Client: A glutamine in a loop of Ena/VASP-like protein catches my eye, since its amide can both donate and accept hydrogen bonds.

The target sequence is: MASGSSICQARASVMVYDDTSKKWVPIKPGQQGFSRINIYHNTATNTFRVVGVKLQDQQVVINYSIVKGLKYNQATPTFHQWRDARQVYGLNFASKEEATTFSNAMLFALNIMNSQDGGK

The starting nanobody is: QVQLVESGGGVVQPGRSLRLSCAASGFLFGIITMGWYRQAPGKQRELVASILVSDGSKNYADSVKGRFTISRDNSKNTMYLQMNSLKPEDTAVYYCATTILRGDKIYKYWGQGTQVTVSS

Here is the predicted structure of the unmutated complex.
Amino acid sequence: MASGSSICQARASVMVYDDTSKKWVPIKPGQQGFSRINIYHNTATNTFRVVGVKLQDQQVVINYSIVKGLKYNQATPTFHQWRDARQVYGLNFASKEEATTFSNAMLFALNIMNSQDGGK
Amino acid sequence: QVQLVESGGGVVQPGRSLRLSCAASGFLFGIITMGWYRQAPGKQRELVASILVSDGSKNYADSVKGRFTISRDNSKNTMYLQMNSLKPEDTAVYYCATTILRGDKIYKYWGQGTQVTVSS
């Protein structure tokens, strides 16, 4: 593929932490189930993006720019999370193997982005 | 910028077959999904079949499994829907659609629709 090539794929449910209820809830209200989660690499800009597409209806449920300094927490072998100023995001993976595949790609992406400034 | 043109609709008797085509043109860079949707009178538009471009996986609505086959010809930027064993309940306007990642945004493009009518 041209710019936007996928560097990994994994099945996960996409969750956000609801501060009001103190619970993890699906990122799209009322929609539960697995999505295919890809990390796309834009080679022209050397940037990375998490895109999740719901398996049942092919709707995009997450479209997240991976930013320099993102702290990716592998809370359990099958549940990983990160946050920004607005929300805490969680991925509940279908298997440990898929979780490991995704986290390796995320760490690769973060390593690439962090080293872009290191040439000084 | 992206155009999708459906063809192959018509009026057929129950049990017959039709093949829909979707020709895509324009700037077709960064495709995430390609799929067929349908809308019967008085009903909401529903997903019929789709392809996730990253791994080629296909998804079908339960009502069409075993009867419909989605396929894609990358060399011609054309998507097909082979519809076998057609039933009156398959009567609808059929739309092709694509989801495209451009930079940090995701866009959805729709064709104009083609009518399929199954009646004796």
């Amino acid at each position: 593929m041209a710019s936007g090539s996928s560097i990994c794929q994994a099945r996960a449910s996409v969750m956000v932490y609801d501060d009001t209820s103190k619970k993890w809830v699906p990122i799209k209200p009322g929609q539960q189930g697995f999505s295919r989660i890809n990390i796309y690499h834009n080679t022209a800009t050397n940037t990375f993006r998490v895109v999740g597409v719901k398996l049942q209806d092919q709707q995009v449920v997450i479209n997240y720019s991976i930013v320099k300094g993102l702290k990716y927490n592998q809370a359990t072998p099958t549940f990983h999370q990160w946050r920004d100023a607005r929300q805490v995001y969680g991925l509940n993976f279908a298997s440990k193997e898929e979780a490991t595949t995704f986290s390796n790609a995320m760490l690769f992406a973060l390593n690439i982005m962090n080293s872009q400034d290191g040439g000084k | 910028q992206v155009q999708l043109v459906e063809s192959g609709g018509g009026v057929v008797q129950p049990g017959r077959s039709l093949r829909l085509s979707c020709a895509a043109s324009g700037f077709l860079f960064g495709i995430i999904t390609m799929g067929w949707y349908r809308q019967a009178p008085g009903k909401q538009r529903e997903l019929v079949a789709s392809i996730l471009v990253s791994d080629g996986s296909k998804n079908y609505a339960d009502s069409v499994k075993g009867r419909f086959t989605i396929s894609r010809d990358n060399s011609k930027n054309t998507m097909y829907l082979q519809m076998n064993s057609l039933k009156p309940e398959d009567t609808a306007v059929y739309y092709c659609a694509t989801t495209i990642l451009r930079g940090d945004k995701i866009y959805k493009y729709w064709g104009q629709g083609t009518q399929v009518t199954v009646s004796s």

Consultant: That is target Q58. Numbering runs sequentially along each chain, without an antibody scheme. Every structure and binding effect here is computed, not measured.

Client: Does D104R, in the binder's CDR3, strengthen binding?

Consultant: No, predicted binding stays about the same, so the starting design remains the current lead. Neither version settles into a reliable pose, so contacts cannot explain why reversing the charge matters so little.

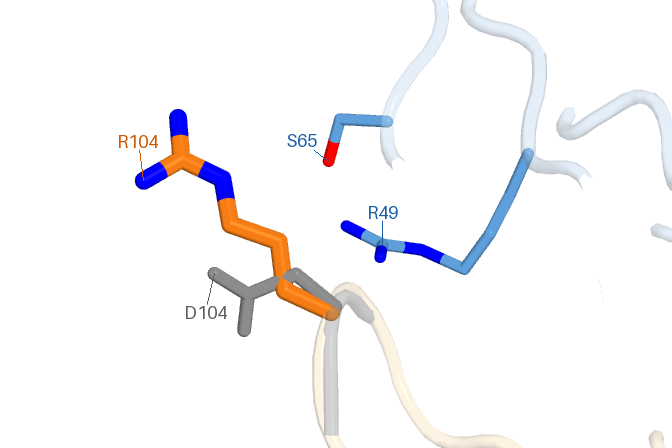
D104R near target R49 and S65, with the old side chain gray, the new one orange and target residues blue. In every panel, a dashed line is a polar contact in that particular model; only those that persist from model to model count as bonds in the text.

Client: Which binds more tightly, L101E in CDR3 or the current lead?

Consultant: The current lead, by prediction. Trading a hydrophobic side chain for an acid may remove useful packing, but both poses are uncertain.

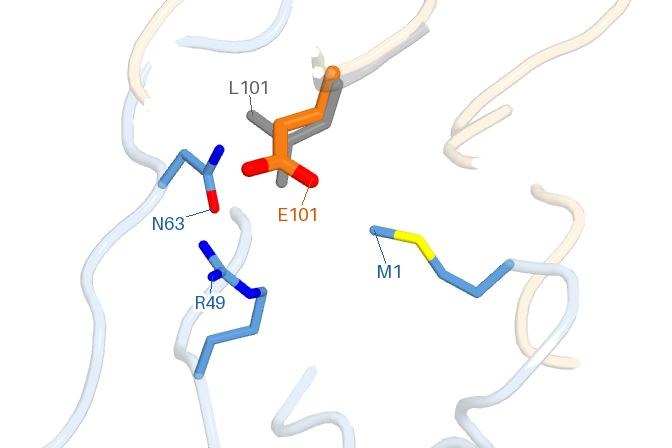
L101E near target M1, R49 and N63, with the old binder laid onto the new pose.

Client: Would you expect F29Y in CDR1, together with L101R, to help?

Consultant: No, it is expected to hinder engagement. Either charge at binder position 101 now accompanies a loss, though the added hydroxyl at 29 could contribute. There is still no dependable pose to interpret.

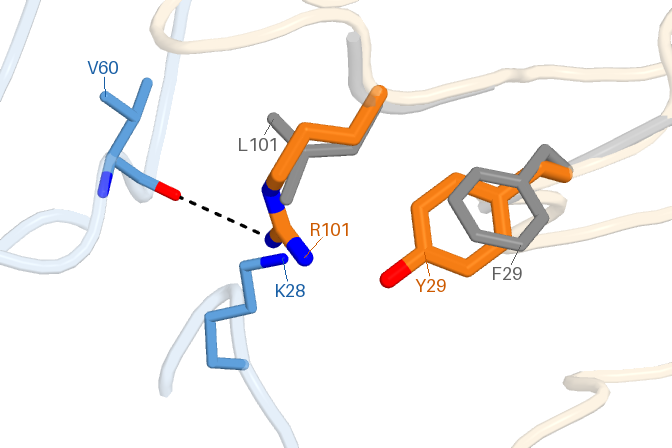
F29Y and L101R with target K28 and V60, the old binder overlaid on the new pose.

Client: True or false: L52Y, in CDR2, would outperform the current lead.

Consultant: True, by a large predicted margin, and the change is kept. The binder now takes a defined pose, with its Y52 against target R36 and L55. The broad ring plausibly covers the arginine's flat end and the neighbouring leucine better than the old side chain can.

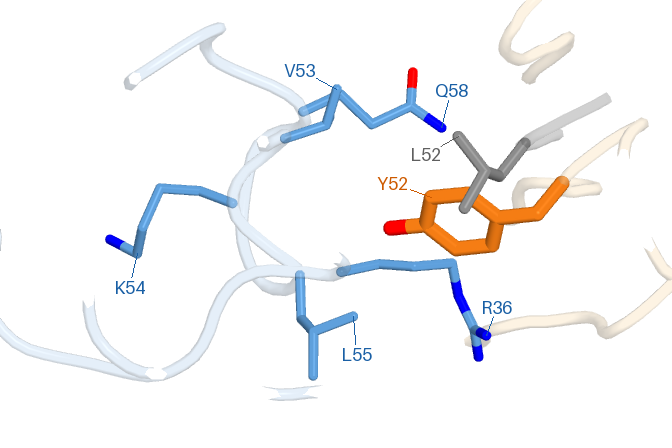
L52Y among target R36, V53, K54, L55 and Q58.

Client: On that background, does F29S strengthen binding?

Consultant: No, modelled binding is about level, and F29 stays. Its ring lies against target M1, whereas serine hydrogen-bonds to target S3, so one interaction may substitute for the other.

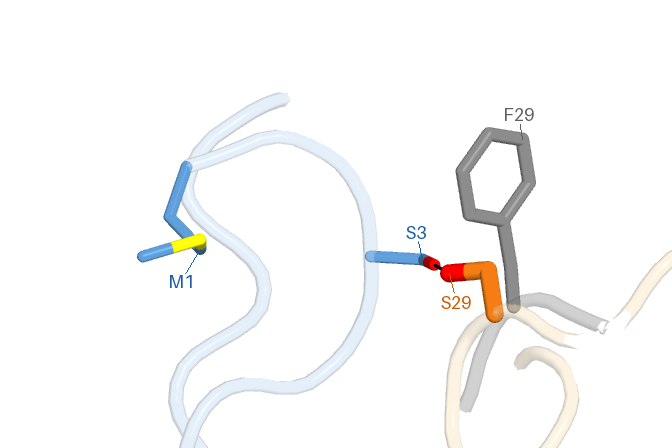
F29S beside target M1 and S3.

Client: Compare I31G plus L101G with the current lead: which binds more tightly?

Consultant: The current lead is predicted to, by far. Binder L101 rests on target Y40 and R49, while I31 in CDR1 has no lasting contact. With both glycines the pose becomes uncertain. Lost leucine packing is a likely cause, but either glycine could also loosen its loop.

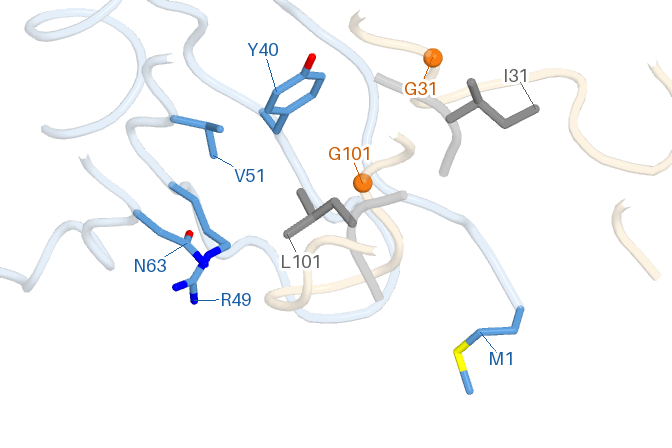
I31G and L101G with target M1, Y40, R49, V51 and N63.

Client: Should T33S in CDR1 and K105R in CDR3 help engagement?

Consultant: No, computed engagement seems unaffected, and neither is kept. Serine preserves threonine's hydrogen bond to target Q58 without its packing, and arginine, like lysine, only grazes target N63. Both changes conserve most of the chemistry.

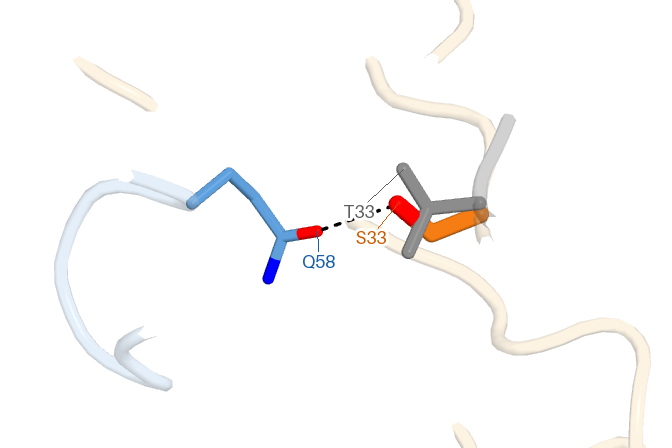
T33S beside target Q58.

Client: True or false: S54Y in CDR2 would beat the current lead.

Consultant: False, it is predicted to fall far behind. The serine hydrogen-bonds to Q9 and N38 on the target's strands, and with tyrosine no reliable pose remains. Both carry a hydroxyl, but the ring probably needs more room than this polar spot offers.

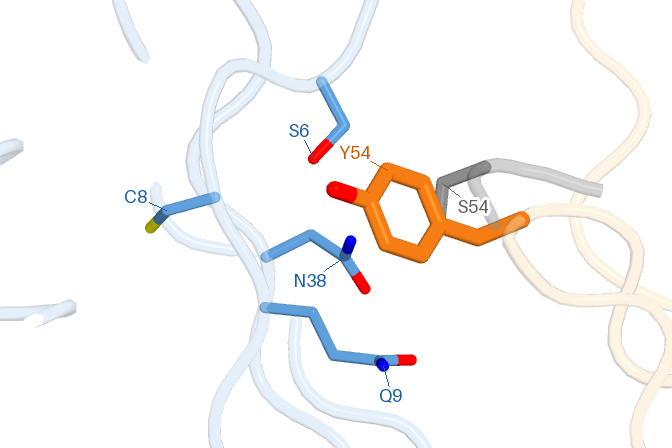
S54Y near target S6, C8, Q9 and N38.

Client: Does K108G in CDR3 strengthen binding?

Consultant: No, predicted binding gets much weaker, and the pose becomes doubtful. The lysine only brushes target D57 and Q58, too little to explain the loss. Attraction to the aspartate may matter, or glycine may make the loop too flexible.

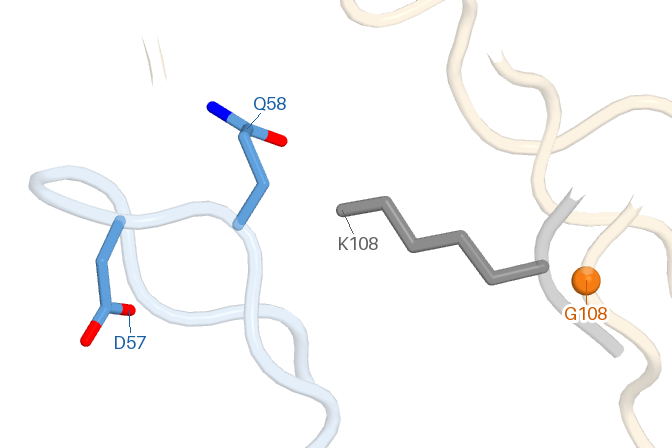
K108G near target D57 and Q58.

Client: Which holds more tightly, I106V in CDR3 or the current lead?

Consultant: The current lead, as modelled. Isoleucine reaches target V51, V60 and N63, while valine, one carbon smaller, reaches only V60. That suggests this largely hydrophobic patch rewards the extra reach.

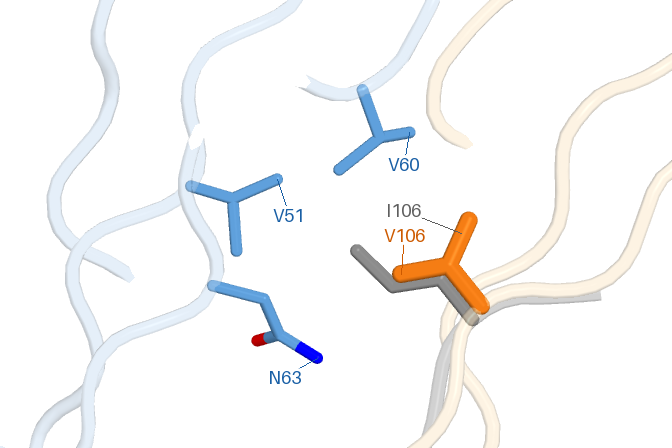
I106V with target V51, V60 and N63.

Client: Would you expect L101S with K105S to help?

Consultant: No, the pair is expected to hinder engagement badly. The leucine's packing against target Y40 and R49 and the lysine's faint contact with target N63 give way to an unresolved pose. I suspect the leucine, since every trial replacing it loses, but this pair does not isolate it.

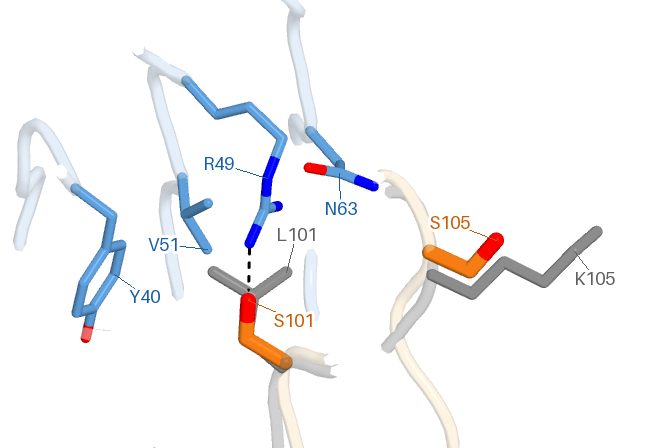
L101S and K105S with target Y40, R49, V51 and N63.

Client: True or false: Y52F with I106H would outperform the current lead.

Consultant: False, the prediction is a tie, so neither is adopted. Phenylalanine retains target R36 and L55 and adds target V53, suggesting the ring does much of the work. Histidine keeps target V60 but loses V51 and N63. Elsewhere, binder F29, T33 and L101 gain packing with target A2, V53 and V51, respectively. Gains and losses may cancel.

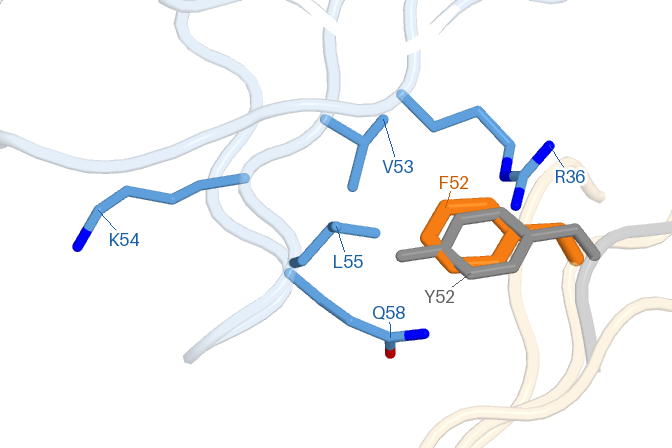
Y52F among target R36, V53, K54, L55 and Q58.

Client: Does N59V in CDR2 strengthen binding?

Consultant: Yes, predicted binding strengthens, and this becomes the current lead. Asparagine hydrogen-bonds to the backbone of target L55, while valine merely skims target L55 and Q58. Binder T33 also loses its packing against Q58. These contacts do not explain the gain, though a nonpolar side chain may cost less to shield from water here.

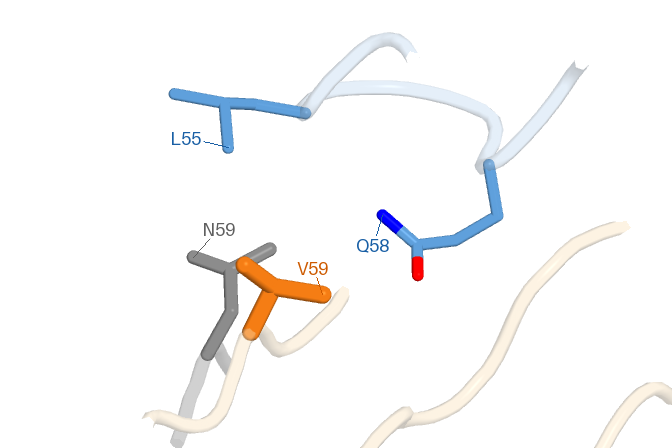
N59V beside target L55 and Q58.

Client: Compare S54L plus the CDR3 change G103D with the current lead: which binds more tightly?

Consultant: The current lead, by a wide computed margin. Leucine trades serine's hydrogen bond to target N38 for packing against target S6 and Y40. Aspartate loses glycine's light touch on target R49, although binder D104 gains packing and a salt bridge there. Meanwhile binder Y52 loses its hold on target Q58, and binder D55 its packing with target Q9. Bulk at 54 may displace CDR2, consistent with S54Y.

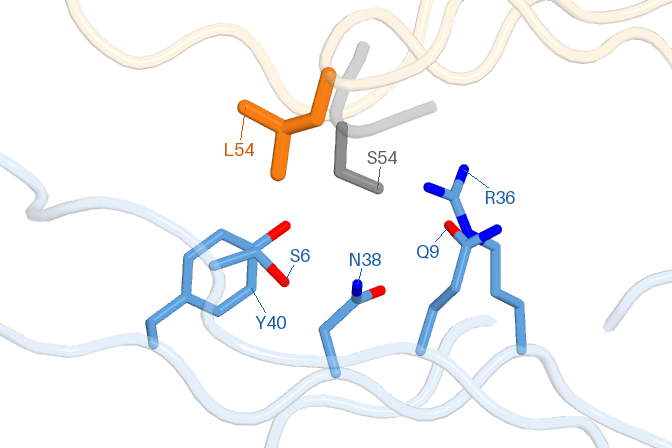
S54L among target S6, Q9, R36, N38 and Y40.

Client: Would S50H in CDR2, again with G103D, help engagement?

Consultant: No, it is predicted to hinder it severely, leaving no trustworthy pose. Binder S50 nestles against target Q58 and hydrogen-bonds to it, so histidine may crowd that glutamine. But G103D, near target R49, appears in both of these large losses and could share the blame.

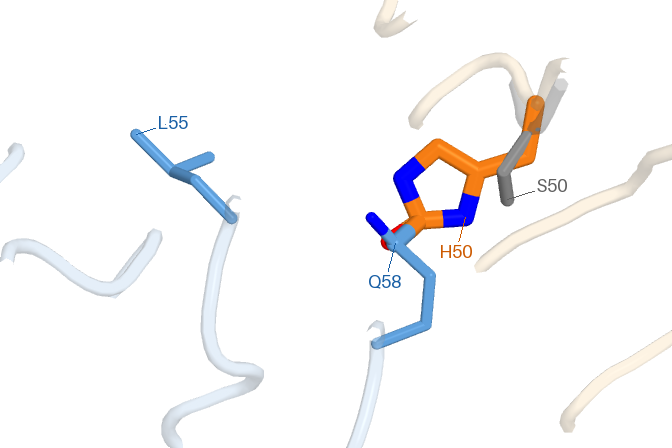
S50H near target L55 and Q58.

Client: True or false: I31V in CDR1 with V53L in CDR2 would outperform the current lead.

Consultant: True, according to the prediction, and both carry forward. Neither old residue has a stable contact. Now binder L53 lies against target M1 and S3, and the backbones of binder L28, G30 and V31 hydrogen-bond to that of target A2. Binder L28 also meets target M1. The longer leucine and smaller valine may together help seat the target's N-terminus, but their shares cannot be separated.

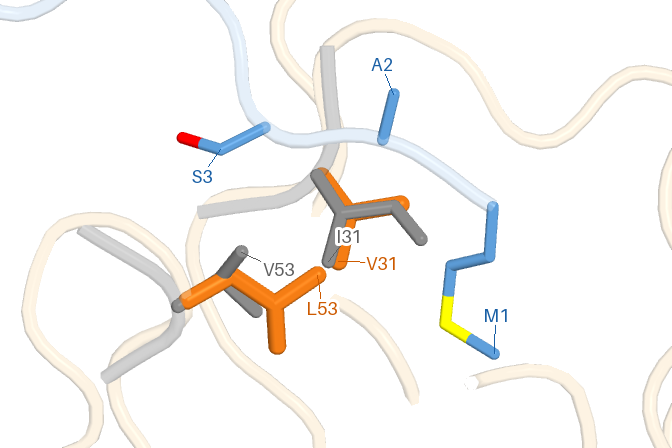
I31V and V53L with target M1, A2 and S3.

Client: Does the reversal V59N strengthen binding in this setting?

Consultant: No, modelled binding weakens, so valine stays. Asparagine regains its hydrogen bond to the target L55 backbone, and binder S54 gains one to target Q9, but binder Y52 loses its bond to the target V53 backbone. Valine wins in both backgrounds, so an extra hydrogen bond need not mean a better design.

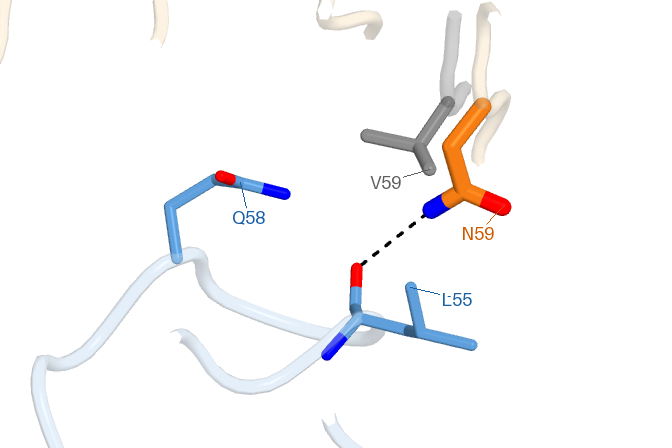
V59N beside target L55 and Q58.

Client: Which binds more tightly, K105H or the current lead?

Consultant: Neither; they are predicted to be equivalent, and lysine remains. Histidine makes the same glancing contact with target N63, which, like the earlier arginine, suggests a tolerant position at the rim.

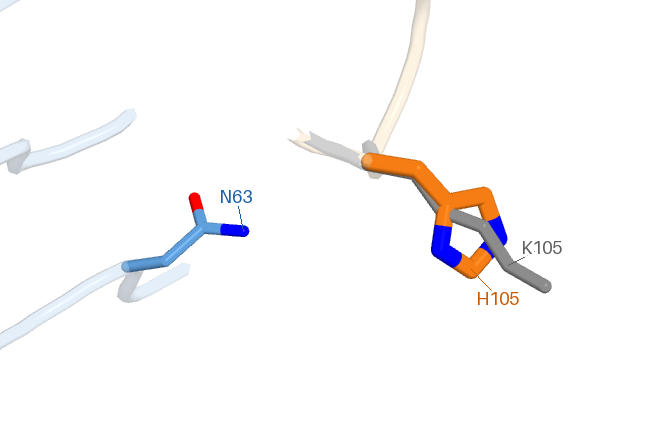
K105H near target N63.

Client: Would you expect G30N and M34N, both in CDR1, to help?

Consultant: No, they are expected to hinder engagement. Binder N30 meets target G4 but lacks glycine's backbone bond to target A2, and N34 gives up methionine's packing with target M1. Binder L28 and L53 also lose M1, and L28 its bond to A2. Either change could be unseating the N-terminus.

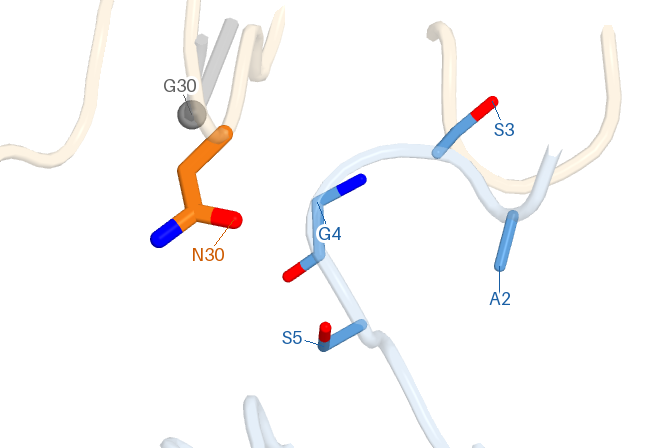
G30N beside target A2, S3, G4 and S5.

Client: Which design comes out best overall?

Consultant: The one carrying I31V, L52Y, V53L and N59V, which has a confidently modelled interface and is predicted to bind far better than the start.

Its sequence is: QVQLVESGGGVVQPGRSLRLSCAASGFLFGVITMGWYRQAPGKQRELVASIYLSDGSKVYADSVKGRFTISRDNSKNTMYLQMNSLKPEDTAVYYCATTILRGDKIYKYWGQGTQVTVSS

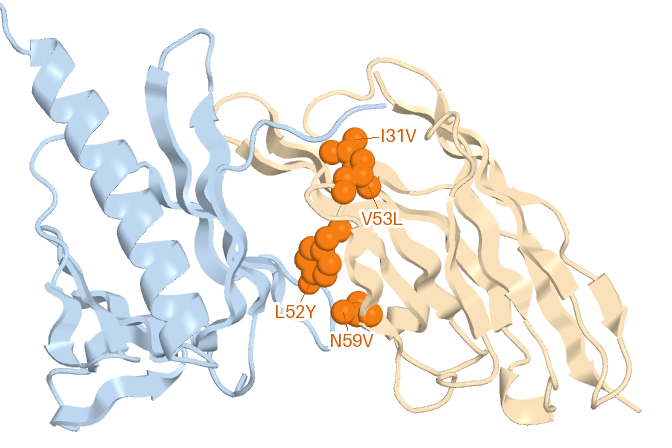
The final complex, with the target pale blue, the binder pale orange and side chains that differ from the start as orange spheres.

Client: What does this target want from a binder?

Consultant: The predictions favor an aromatic ring at binder position 52, against target R36 and L55. Around it they favor small hydrogen-bonding residues, S54 facing target N38 and probably S50 facing target Q58, with valine over asparagine at 59. In CDR3, they favor hydrophobic side chains with enough reach: L101 against target Y40 and R49, and I106 against target V51 and V60. Binder V31 and L53 together suit the target's N-terminus, apparently supported by G30 and M34.

Binder positions 29 and 105 tolerate some variation. The predictions argue against bulk at 54, charged or very small residues at 101, shortening 106 to valine and glycine at 108. S50H, G103D, G30N and M34N also look best avoided, though each is seen only alongside another change.